Researcher: The target is the ribosome assembly RNA-binding protein YhbY from Spirochaetota.

Target sequence: MKLSGFQRNFLRKRAHGLKPVVMLGKNGLTSEVTRAIDKALEDHELIKVKFIDYKEEKKALAGSFSEKLNANLISVIGNIAIIYRESSNPEKKEIFIPGTHMKK

Starting nanobody, numbered sequentially along the chain: EVQLQESGGGLVQAGGSLRLSCAASGRTFSTLDMGWFRQAPGKEREFVAEILVRRGKAYYADSVKGRFTISRDNAKNTVYLQMNSLKPEDTAVYYCAASELGSLEFAYWGQGTQVTVSS

Predicted starting complex, target first:
């Protein structure tokens, strides 16, 4: 999904109060961490991933795993990546991005 | 199963260039996200670069961005790492790695090729 600057800013502001739900430590992108990120996106759509390790690689890793998960990297602030993916489960959709629901 | 074989390592003077190659065999190369990692003596293995099947996007660690370029040649089932402006701190064993499409985990690894940058 391609997001405009306005839409990215909306998501960034929406993320201010969120706590990181996934921590990326020394073991990296294991299948367990991968499943946790994927599940968190499906459950909450907008999440924070905190880099406990890999601080020099964080931007590249955040970009790469967001692309692989068909998610949007909203920003990397400090050691936290903010990422978004619309849930495929209608019961879990809670974020309605301005301008995306008007295209039919 | 995927088998990966690196080549192109060696000794090079600081400021020089070197091109690494990684040939993949087994599964269809076009379904693999390909990456390079490196490990210096006494340090943990670190991410260097990755090139995705999806849109051919490439990602680089901050320490190599602007100096290293990853590319792929699907006809030859090969990924390359062009390393320019090499520094002594780039000295490491370089590993090719592959991740299946839809996975974040690099499940397949080569044996490594030594790169030594002398001052």
């Amino acid at each position: 999904m391609k997001l405009s600057g306005f839409q990215r800013n909306f998501l960034r502001k929406r993320a201010h109060g969120l706590k990181p739900v996934v921590m990326l430590g020394k073991n990296g992108l294991t299948s367990e961490v991968t499943r946790a990120i994927d599940k968190a996106l499906e459950d909450h759509e907008l999440i924070k991933v905190k880099f406990i390790d890999y601080k020099e690689e964080k931007k590249a890793l955040a970009g790469s795993f967001s692309e692989k998960l068909n998610a949007n990297l909203i920003s990397v602030i400090g050691n936290i990546a903010i990422i978004y993916r619309e849930s495929s489960n209608p019961e879990k959709k809670e974020i309605f991005i301005p301008g995306t629901h008007m295209k039919k | 199963e995927v088998q990966l074989q690196e080549s192109g390592g060696g000794l090079v003077q600081a400021g020089g260039s070197l091109r690494l190659s990684c040939a993949a065999s087994g599964r269809t190369f076009s379904t693999l996200d390909m990456g390079w990692f490196r490990q210096a003596p006494g340090k943990e293995r670190e991410f260097v670069a990755e090139i995705l099947v999806r849109r051919g996007k490439a990602y680089y660690a901050d320490s190599v961005k602007g100096r290293f370029t990853i590319s792929r040649d699907n006809a030859k089932n090969t990924v390359y790492l062009q390393m320019n402006s090499l520094k002594p701190e780039d000295t490491a064993v370089y590993y090719c790695a592959a991740s299946e499409l839809g996975s974040l985990e690099f499940a397949y690894w080569g044996q490594g090729t030594q790169v030594t940058v002398s001052s």

Modeller: All structures and binding outcomes here are computed, not measured.

Researcher: The starting nanobody is our first template. What do Y59F in CDR2 and L104Y in CDR3 do?

Modeller: They come out far behind in the prediction. F59 still lies against the target's A60, G63 and S64 and adds E67, but lacks the hydroxyl that hydrogen-bonded to the G63 backbone. Y104 keeps the target's T34, K68 and L69 but loses L29 and F65, so tyrosine may fit this hydrophobic patch less well than leucine.

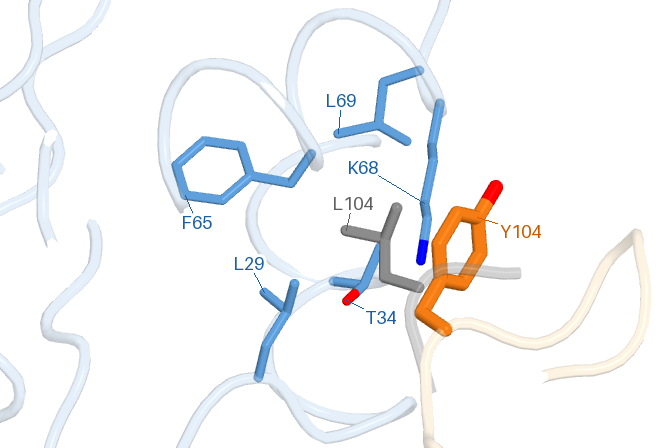
L104Y beside target L29, T34, F65, K68 and L69, with the old side chain gray, the new one orange and target residues blue. The close-ups each come from a single predicted structure, whose polar contacts are dashed; the text follows the consensus of the predictions, so the two can differ.

Researcher: What about D33E in CDR1 with S103Y in CDR3?

Modeller: That pair falls far behind the template. D33 rests against the target's K68, and S103 just grazes it. Both replacements are larger and could crowd the lysine, but the variant has no reliable pose to check that against.

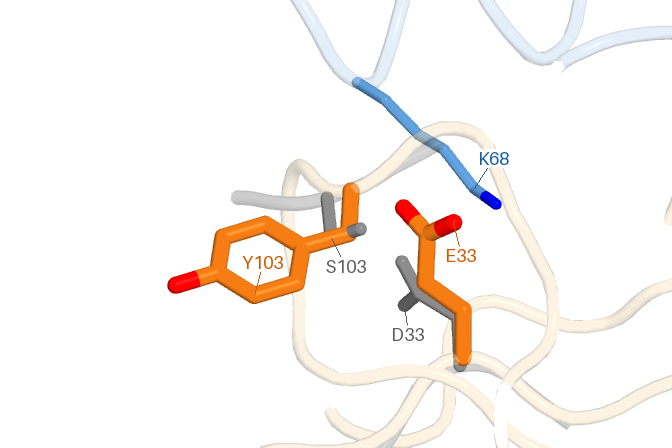
D33E and S103Y near target K68, laid onto the template's pose.

Researcher: And Y59R with S99F in CDR3?

Modeller: Far behind, with no dependable placement on the target. Y59 lays its ring along the target helix at A60, G63 and S64, where small residues leave room for a flat group. Arginine gives up that ring, while phenylalanine adds bulk where S99 brushes the target's K68. Either could be responsible.

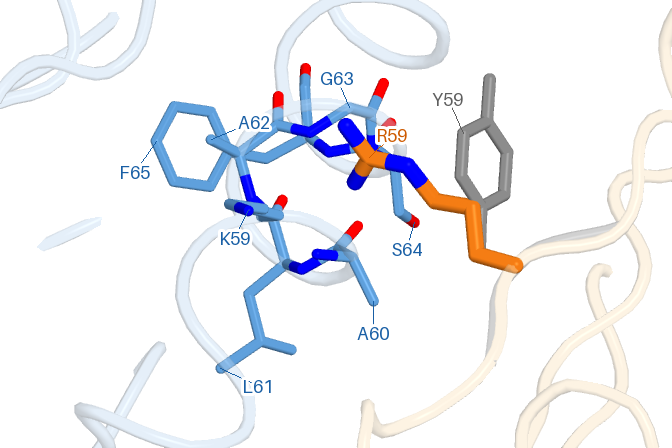
Y59R against target residues K59 to F65, laid onto the template's pose.

Researcher: How does the round with R54T in CDR2 and E105N in CDR3 go?

Modeller: It also comes out far behind. R54 forms a salt bridge with the target's E67 and a hydrogen bond to N70, while E105 hydrogen-bonds to the target's S31. The shorter, neutral replacements may not reach those partners, though their positions are uncertain.

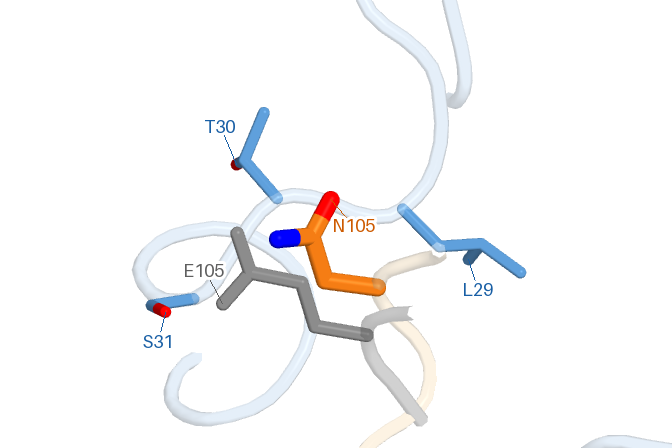
E105N beside target L29, T30 and S31.

Researcher: Suppose CDR3 takes both S103F and L104W.

Modeller: The prediction puts that far behind and settles on no pose. L104 nestles among the target's L29, T34, F65, K68 and L69, with S103 at the edge of K68. Adjacent aromatic rings offer more hydrophobic surface, but probably need more room than this site has.

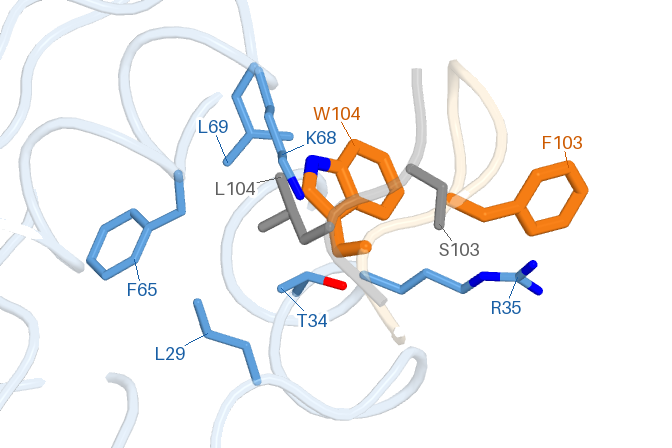
S103F and L104W with target L29, T34, R35, F65, K68 and L69.

Researcher: What happens with L52R and R54V, both in CDR2?

Modeller: They land far behind, without a trustworthy pose. L52 leans on the target's E67 and K68, so an arginine there would meet a like charge as well as an opposite one. Valine cannot replace R54's salt bridge to E67. The loop's net charge is unchanged, which suggests that placement matters.

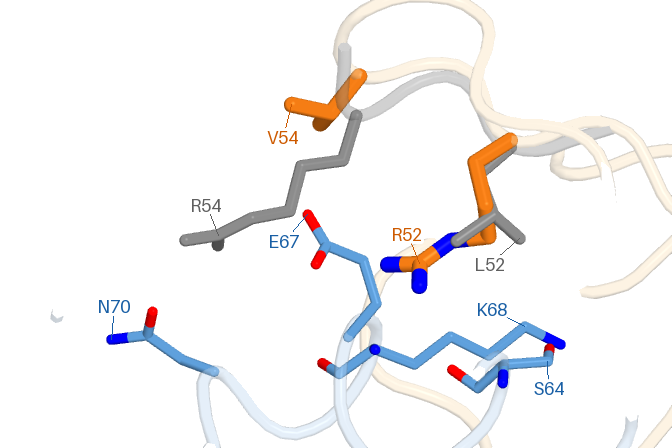
L52R and R54V near target S64, E67, K68 and N70, laid onto the template's pose.

Researcher: And E50L in CDR2 with L104V?

Modeller: This pair comes out ahead and becomes the template. E50 had a hydrogen bond to the target's S64 and a salt bridge with K68, whereas L50 only skims S64. V104 keeps the target's L29, T34 and F65, trades K68 and L69 for V33, and adds a backbone hydrogen bond to T34.

Elsewhere, the binder's S99 and the E100 backbone gain hydrogen bonds to K68, and framework F37 meets the target's L29. Some contacts go, including Y59's bond to the G63 backbone. Perhaps shielding a glutamate from water cost more than its bonds repaid, but this round cannot separate the mutations.

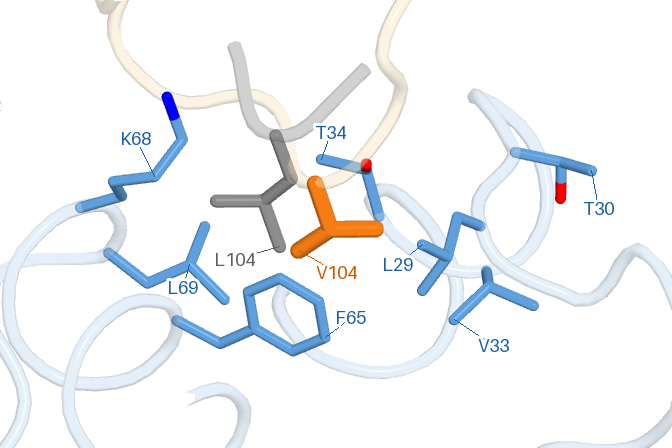
L104V among target L29, T30, V33, T34, F65, K68 and L69.

Researcher: On the template with L50 and V104, what do S103D and V104L do?

Modeller: They drop far behind, and the pose becomes unreliable. In this template S103 hydrogen-bonds to the target's K68 through its backbone, so a charge there is not needed for that bond and might disturb the loop. Leucine also adds bulk where V104 meets the target's L29, V33, T34 and F65.

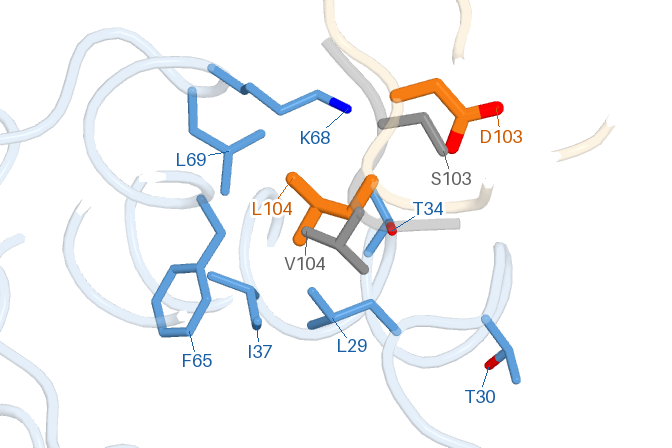
S103D and V104L with target L29, T30, T34, I37, F65, K68 and L69.

Researcher: How about D33Y with R55K in CDR2?

Modeller: Far behind in the prediction, with no convincing pose. D33 now makes a salt bridge with the target's K68, which tyrosine cannot do. Lysine could in principle keep R55's salt bridge with the target's E67, so I suspect D33Y more, though neither is tested alone.

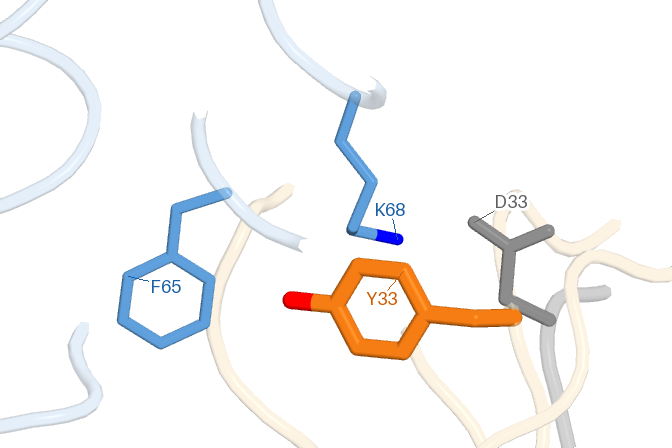
D33Y near target F65 and K68, laid onto the template's pose.

Researcher: What does the prediction make of L52I and S103R?

Modeller: It places them far behind. I52 still touches the target's E67 and K68, and R103 keeps the backbone bond to K68, so the local contacts don't explain the loss. Farther away, the binder's Y59 and E105 gain hydrogen bonds, but framework F37 leaves the target's L29 and framework E44 loses its salt bridge with the target's K26. The nanobody may sit a little differently.

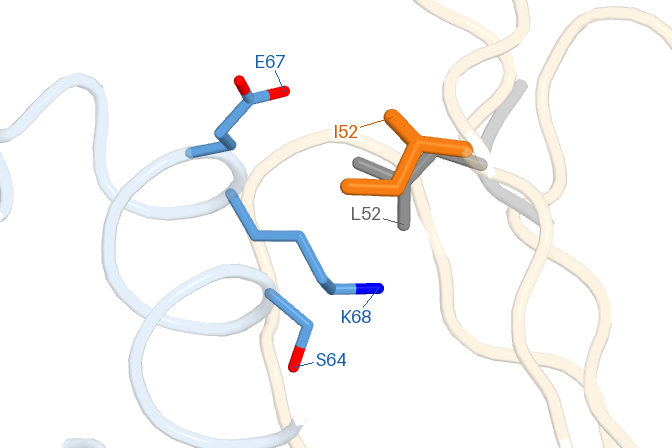
L52I beside target S64, E67 and K68.

Researcher: And L52F together with Y59F?

Modeller: That variant finishes far behind and cannot be placed reliably. Phenylalanine is bulkier than L52, which lies against the target's E67 and K68. F59 keeps the ring that covers the target's A60, G63 and S64, and Y59 has no hydrogen bond to lose in this template. Crowding at position 52 is plausible but unproven.

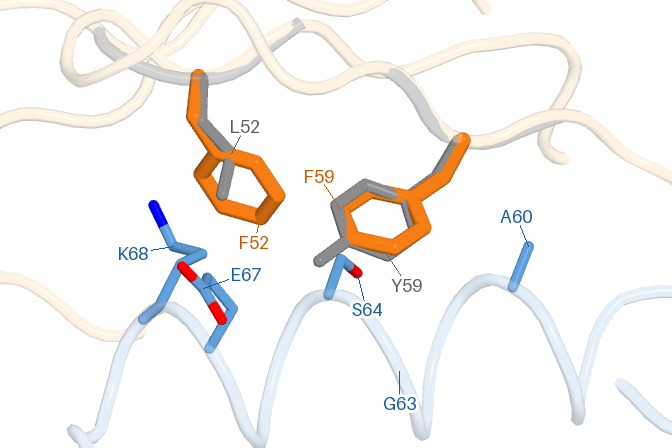
L52F and Y59F with target A60, G63, S64, E67 and K68, laid onto the template's pose.

Researcher: What about S99A with E105N?

Modeller: The template stays, as these come out far behind. Alanine removes the hydroxyl of S99, which hydrogen-bonds to the target's K68, and asparagine shortens the side chain resting on the target's T30 and S31. With no firm pose, I can't say which matters more.

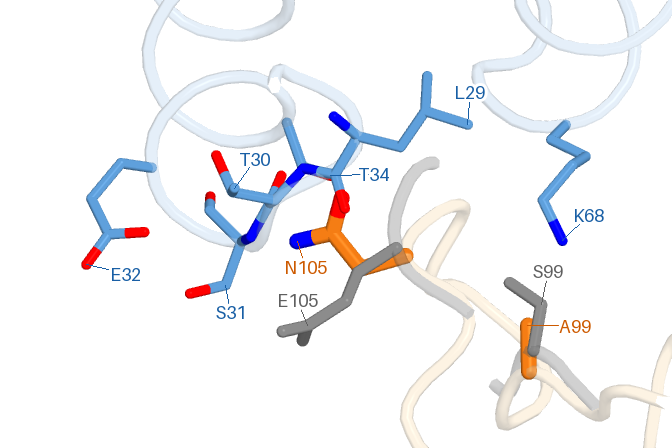
S99A and E105N near target L29 to E32, T34 and K68, laid onto the template's pose.

Researcher: How do S103K and F106L fare in CDR3?

Modeller: They trail far behind, again with an uncertain pose. Lysine brings a positive charge close to the target's K68, which the S103 backbone contacts. Leucine removes the ring that F106 sets against the target's L29. Charge repulsion and a poorer hydrophobic fit are both possible.

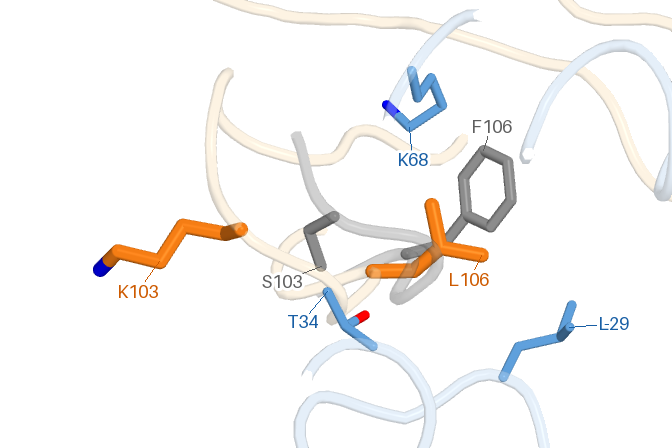
S103K and F106L near target L29, T34 and K68, laid onto the template's pose.

Researcher: What happens with L50I and V104L?

Modeller: They come out ahead, and both carry into the new template. I50, like L50, makes only light contact with the target's S64. L104 keeps the backbone bond to T34 and lies against T34 and F65, giving up L29 and V33. The binder's E105 gains hydrogen bonds to the side chain and backbone of the target's S31, and K57 settles against E67 again. Those neighbouring gains may explain the result. V104L also appeared with S103D, which casts suspicion on that aspartate, although position 50 differed too.

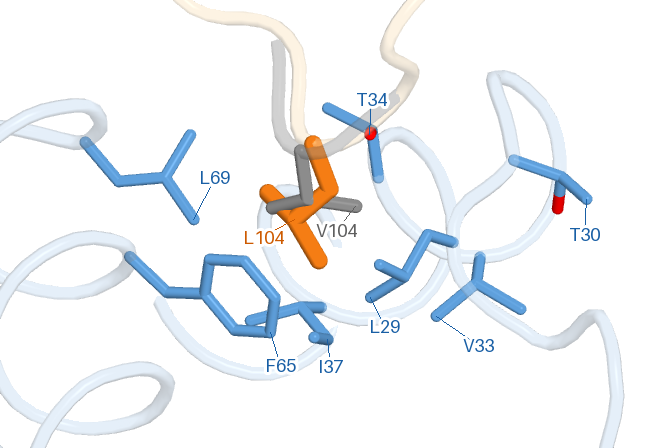
V104L among target L29, T30, V33, T34, I37, F65 and L69.

Researcher: With I50 and L104 in place, what do Y59Q and CDR3's G102M do?

Modeller: They come out far behind, lacking a credible pose. Glutamine takes away the ring covering the target's A60, G63 and S64. G102 passes close to the target's T34, K68 and L69, and methionine may need space or a backbone shape that isn't available there.

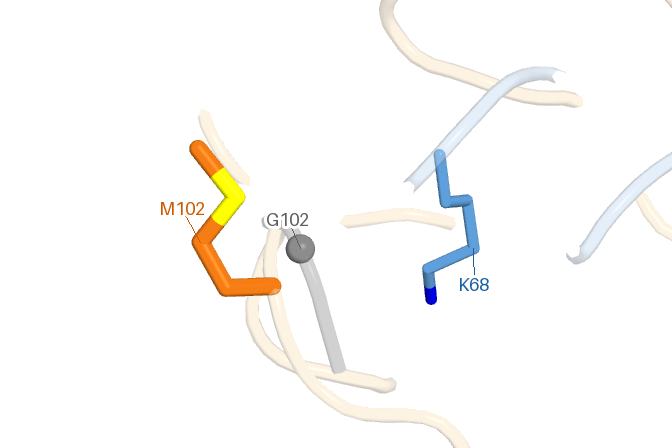
G102M near target K68, laid onto the template's pose.

Researcher: And D33W with L104Y?

Modeller: Far behind the template, with the placement unresolved. Tryptophan cannot make D33's salt bridge with the target's K68, and tyrosine puts a larger, more polar group where L104 meets the target's T34 and F65. This echoes the earlier aromatic substitutions at both positions.

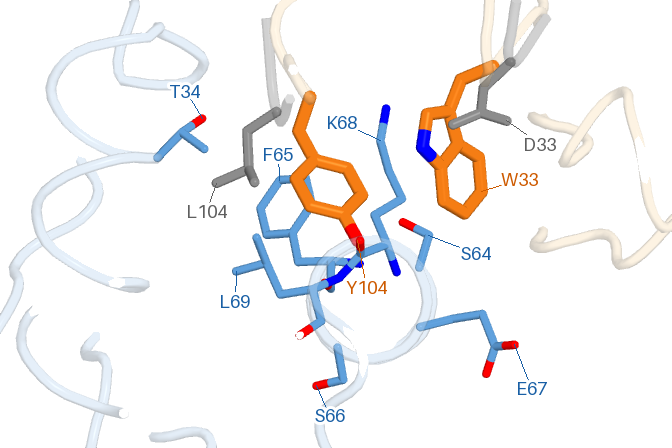
D33W and L104Y with target T34 and S64 to L69, laid onto the template's pose.

Researcher: Which design is best overall?

Modeller: The template from the L50I and V104L round: EVQLQESGGGLVQAGGSLRLSCAASGRTFSTLDMGWFRQAPGKEREFVAIILVRRGKAYYADSVKGRFTISRDNAKNTVYLQMNSLKPEDTAVYYCAASELGSLEFAYWGQGTQVTVSS

It comes out far ahead of the start in the prediction, with a confidently modelled interface. Because position 104 has returned to leucine, the only net mutation is E50I, which therefore accounts for the gain over the start. I50 hardly contacts the target, so it probably helps indirectly, by removing an awkwardly placed charge or letting the neighbouring loops settle.

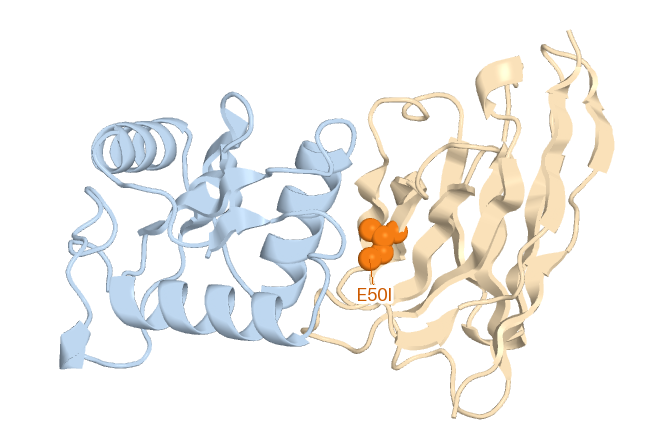
The final complex, with the target pale blue, the binder pale orange and the side chain that differs from the start, I50, as orange spheres.

Researcher: So what does this target want from a binder?

Modeller: The predictions favor complementary partners for the target's E67 and K68. Binder R54, R55 and K57 supply positive charge to E67, while D33, S99 and the S103 backbone hold K68, and L52 rests against both. Position 50 does better with isoleucine than glutamate, even at the cost of a salt bridge.

They also favor a medium aliphatic residue at binder position 104 against the target's T34 and F65, with F37 and F106 on the target's L29 and E105 bonding to S31. The rings of binder F47 and Y59 cover the target helix from E57 to S64, and framework E44 pairs with the target's K26.

What the predictions suggest avoiding is extra bulk at binder positions 33, 99, 102 and 103, aromatics at 104, and loss of the charged contacts at 33 and 54. Those mutations all came in pairs, so each individual warning remains an inference.